# Design review: a minibinder against CoA ester lyase

The target is CoA ester lyase from Pseudomonadota.

Target sequence: MLSYLFVPGDSARKMEKALESGAGALILDLEDAVGPDAKGAARDLVAAFLGKPAPMPRLVRVNALDTGLTEADIAATAGVGPAGYVLPKAEGRDDIEALSRLMDRHGAAAECGVLVIATETVRAVRTLLSQDWSHPRLTGMAWGGEDLAADLGATANRGLDGHYLSPFRFARDAMLFAAKSAGVAAIDSVFTDFRDEAGLAAEAETAAGCGFDGKLAIHPAQVAPIHQAFTPTDAQIDWARRVVSAMAQAGDGVARLDGKMLDRPHLKQAQAILKRAEAVDGGRRQDPTARPQRAQP

Starting binder sequence: SKLKELAEEIADELDDEYQKKVVRETIKELEKELKKTGKKYTEKELYDLIGDINDEKQAEQPPGSPEVTDEKLLDITKRVLKVLQ

All structures here are computed, and every stated effect on binding comes from calculation rather than experiment.

## Step 1: D52K, N54F, A59S and E67M

Together, D52K, N54F, A59S and E67M are predicted to be deleterious. In the starting binder, D52 and E67 form salt bridges with target K17 and K14, A59 rests against target F194, and N54 grazes target R13. The variant cannot be placed reliably. Repulsion between K52 and target K17 is plausible, but no substitution is isolated.

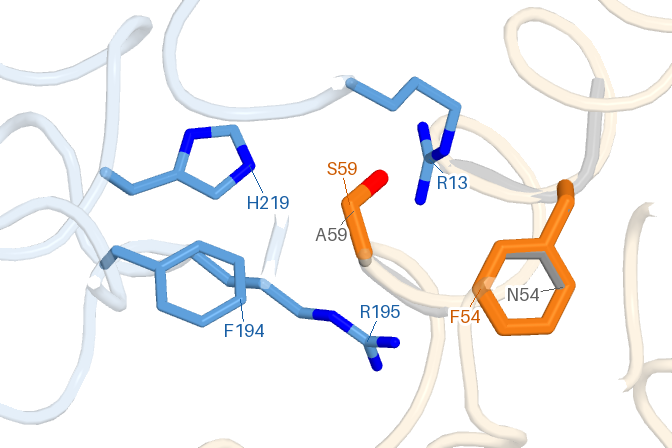
A59S and N54F near target R13 and F194, with old side chains gray, new ones orange and target residues blue. Here and below, any dashes link polar atoms that lie close in one sampled model; the description keeps to bonds found in a majority of the models.

## Step 2: D70E and L73R

The helix 4 pair D70E and L73R underperforms in silico. Binder D70 hydrogen-bonds to target S11 and pairs with target R13, which L73 only brushes. The variant's position is uncertain; a longer acid may fit poorly, or the added arginine may repel R13.

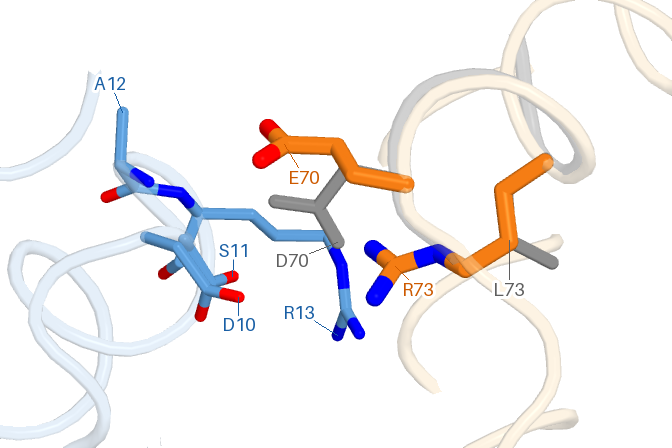
D70E and L73R beside target S11 and R13.

## Step 3: D52S, Q58N, E60K and L73K

Combining D52S, Q58N, E60K and L73K is predicted to be damaging, and no dependable complex emerges. Binder Q58 has no stable contact to lose, but serine removes the charge facing target K17. The new lysines replace residues that skim target R195 and R13, so like charges may also contribute.

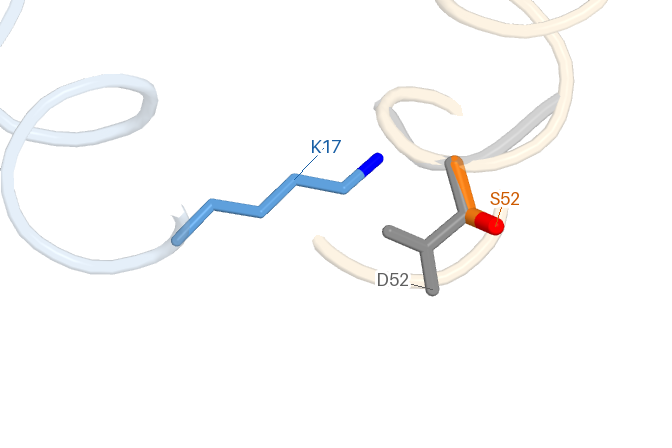
D52S beside target K17.

## Step 4: D55H

On its own, D55H underperforms in silico. From helix 3, binder D55 bridges target R13 and K17, whereas the variant finds no clear placement. A mostly uncharged histidine probably cannot replace an acid between these basic residues. The starting sequence remains the working design.

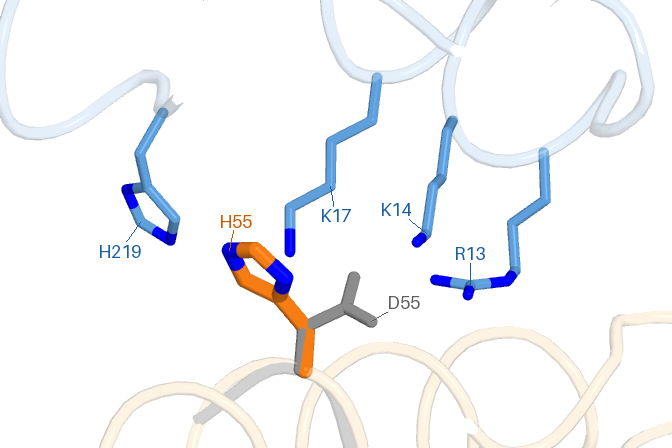
D55H among target R13, K14 and K17.

## Step 5: E56D and A59L

E56D with A59L is predicted to be beneficial, and both enter the working design. On helix 3, E56 has no lasting partner, but the shorter D56 lies against target F194 and hydrogen-bonds to target H219. L59 keeps alanine's contact with F194 and offers more nonpolar surface. Either substitution could account for the gain.

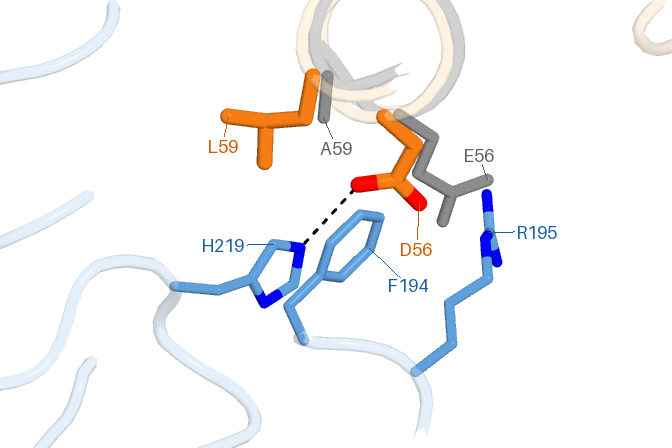
E56D and A59L near target F194, R195 and H219.

## Step 6: D52Q and E60Q

The variant carrying D52Q and E60Q underperforms the working design in silico. Binder D52 pairs with target K17, and E60 by now forms a salt bridge with target R195. Glutamine is polar but uncharged, so losing these attractions may explain why the modelled complex becomes uncertain.

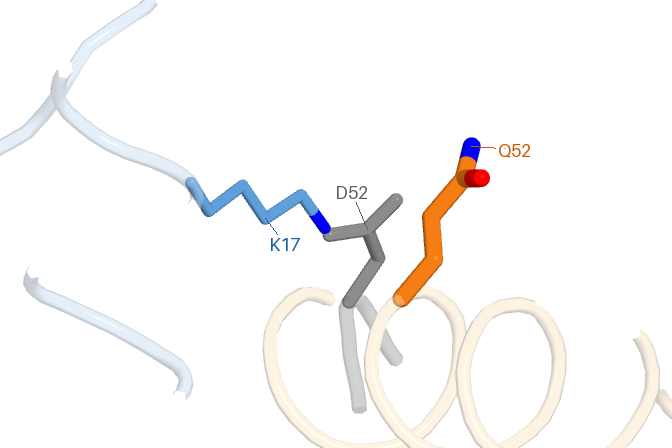
D52Q next to target K17.

## Step 7: D70W

D70W is predicted to be severely damaging. Binder D70 hydrogen-bonds to target S11 and the backbone of target R13, while also pairing with that arginine's charge. A bulky indole is unlikely to reproduce this arrangement, and the variant has no trustworthy placement.

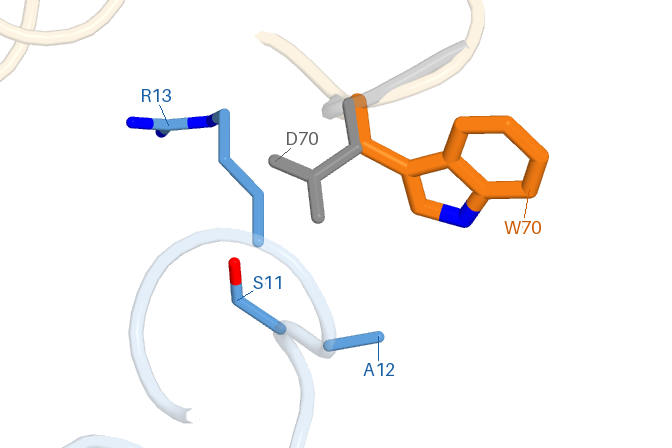
D70W beside target S11, A12 and R13.

## Step 8: D70Y

At the same position, D70Y underperforms by a wide margin in silico, again leaving the complex unresolved. Tyrosine can hydrogen-bond, but like tryptophan it is large and neutral. Both results suggest that the site at target S11 and R13 prefers a compact acid.

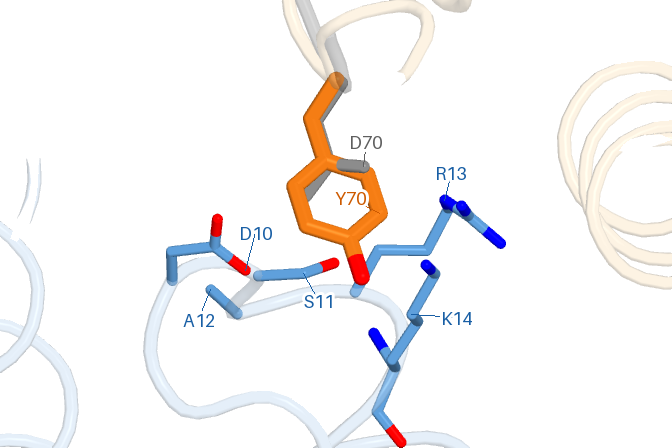
D70Y alongside target residues D10 through K14.

## Step 9: E67A

E67A is predicted to be highly advantageous and joins the working design. This binder loop residue gives up its salt bridge with target K14, which alanine scarcely reaches, while binder D70 gains close contact with target S11. The contacts do not readily explain so large a gain, but they show that a modelled salt bridge can be dispensable.

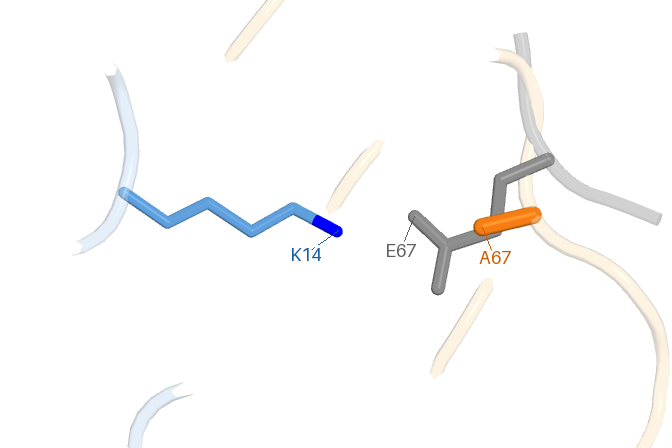
E67A next to target K14.

## Step 10: L59M and E60D

Together, L59M and E60D are predicted to be strongly deleterious. Binder L59 touches target F194 and H219; methionine keeps only F194, while D60 retains the bridge to target R195. Elsewhere, binder D55 and D56 lose their packing against target K14 and F194, respectively, although binder K57 no longer sits near the like-charged R195. Looser packing may be responsible, through either substitution.

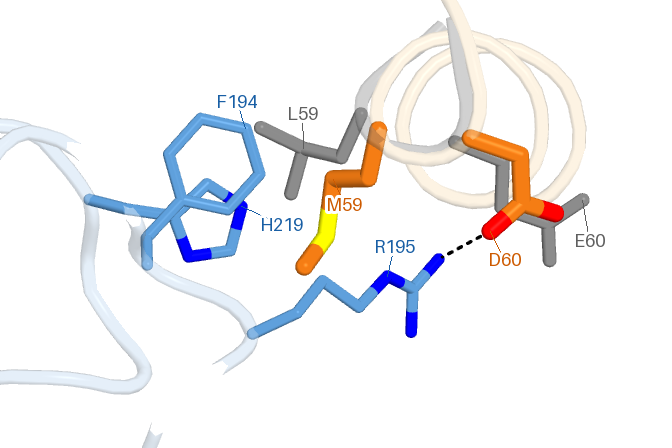
L59M and E60D near target F194, R195 and H219.

## Step 11: D52G, L59V, E60H and D70R

With D52G, L59V, E60H and D70R, the binder greatly underperforms in silico and lacks a credible bound position. The acids facing target K17, R195 and R13 disappear, and the side chain against target F194 and H219 shrinks. Charge reversal beside R13 is one likely cause among several.

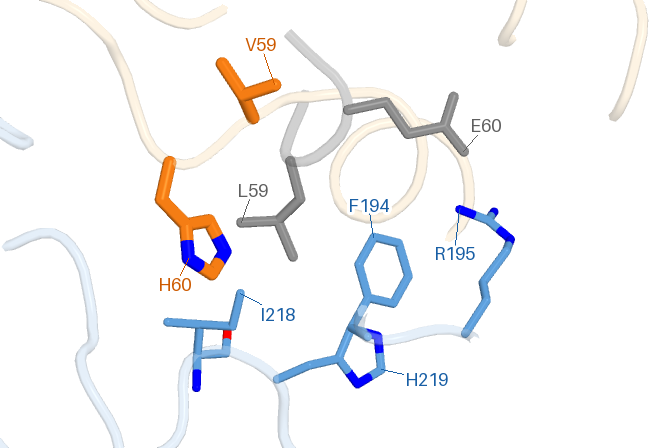
L59V and E60H near target F194, R195 and H219.

## Step 12: D56I and D70E

Pairing D56I with D70E is predicted to be very damaging, with no reliable complex. Isoleucine cannot supply the side-chain hydrogen bond from binder D56 to target H219. Glutamate keeps the charge at binder position 70 but may be too long for target S11 and R13. As in step 2, its own effect is not isolated.

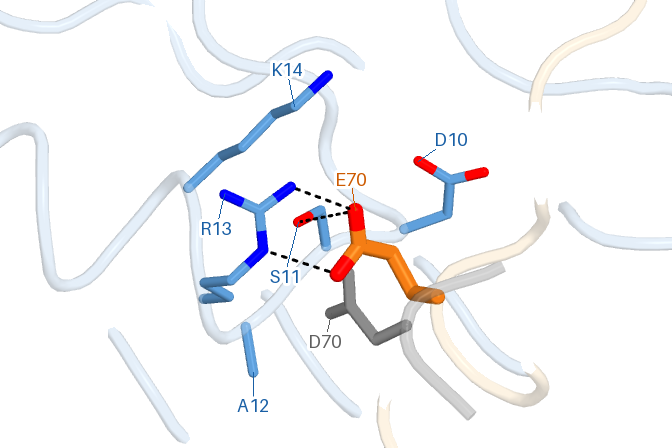
D70E alongside target S11, A12 and R13.

## Step 13: Y47S, D56I, L59F and E60F

The set Y47S, D56I, L59F and E60F underperforms heavily in silico, and its placement is unclear. It removes the binder tyrosine lying against target R13 and the acids engaging target H219 and R195. Added hydrophobic bulk around target F194 apparently fails to compensate and may crowd the site.

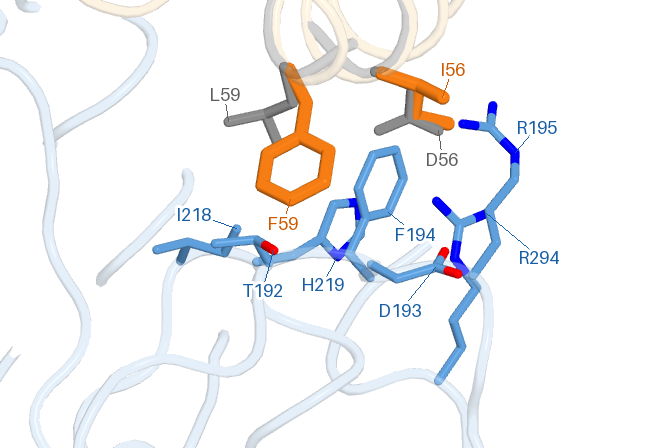
D56I and L59F near target F194, R195, I218 and H219.

## Step 14: L30A, Q58H, P63K and V83I

The variant with L30A, Q58H, P63K and V83I outperforms the working design in silico and replaces it. In the binder loop, P63 has no consistent partner, whereas K63 forms salt bridges with target D32 and D147. The other substituted positions make no sustained target contact before or after. The new bridges are a plausible explanation, but P63K is not tested alone.

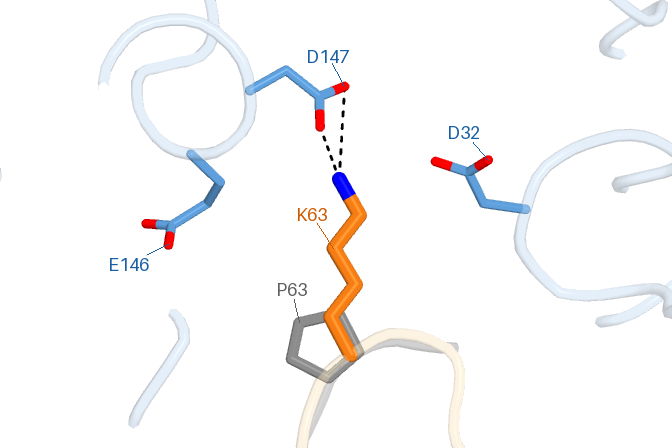
P63K near target D32, E146 and D147.

## Step 15: L73W

L73W is predicted to be markedly deleterious. Binder L73 makes only glancing contact with target R13, which does little to explain why the variant cannot be placed. Tryptophan might crowd that arginine or disturb the binder's helix 4.

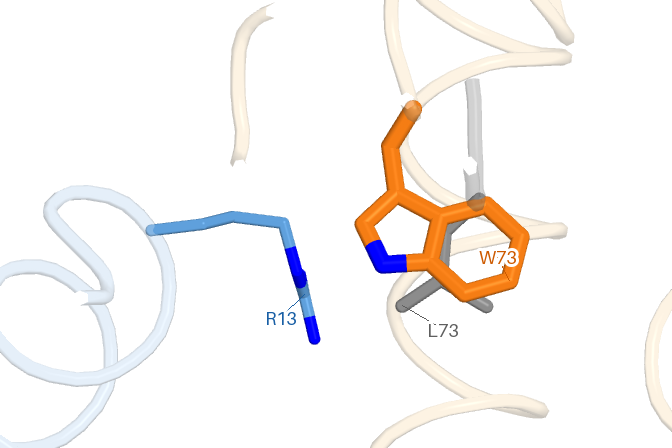
L73W beside target R13.

## Step 16: Y47L, D56V, E60D and D70N

In combination, Y47L, D56V, E60D and D70N sharply underperform in silico and yield no convincing complex. The binder loses the aromatic ring and a negative charge beside target R13, along with the acid that hydrogen-bonds to target H219. Its reach toward target F194 and R195 also shortens at position 60. Any of these could matter.

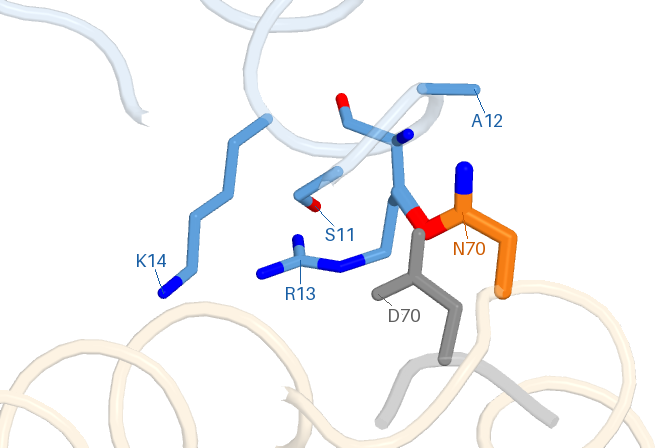
D70N alongside target S11, A12 and R13.

## The resulting design

The best design is the one from step 14, carrying L30A, E56D, Q58H, A59L, P63K, E67A and V83I. It far outperforms the starting binder in silico, and its interface is predicted with confidence.

Final binder sequence: SKLKELAEEIADELDDEYQKKVVRETIKEAEKELKKTGKKYTEKELYDLIGDINDDKHLEQPKGSPAVTDEKLLDITKRVLKILQ

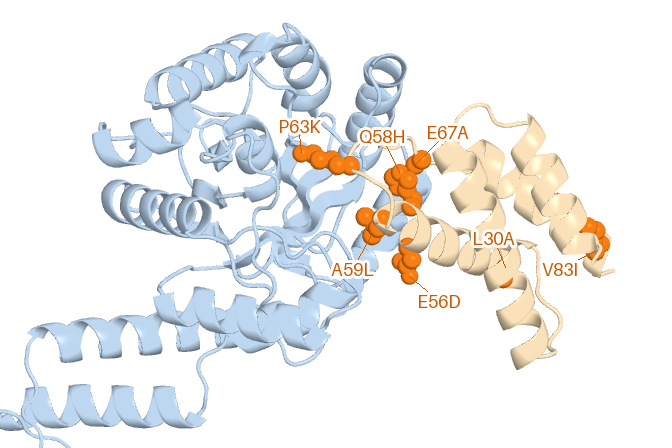
The final complex, with the target pale blue, the binder pale orange and side chains that differ from the start as orange spheres.

## What this target wants from a binder

The predictions favor acids facing the target's basic R13, K14 and K17. Single substitutions support binder D55, which bridges R13 and K14 in the final model, and binder D70, which engages target S11 and both the backbone and charge of R13. Binder D52 opposite K17 and the aromatic Y47 against R13 also appear worth keeping, though they are changed only in combinations.

Around target F194, R195 and H219, the models favor a leucine flanked by acids: binder L59 against F194 and H219, D56 hydrogen-bonded to H219, and E60 paired with R195. In the binder loop, they prefer alanine to glutamate at 67 and, less certainly, lysine at 63 facing target D32 and D147.

The predictions argue against bulky aromatics at binder positions 70 and 73, and against neutralizing or reversing the acids at 52, 55, 56, 60 and 70. Even conservative substitutions deserve caution, since L59M with E60D preserves hydrophobicity and charge yet is predicted to be strongly damaging.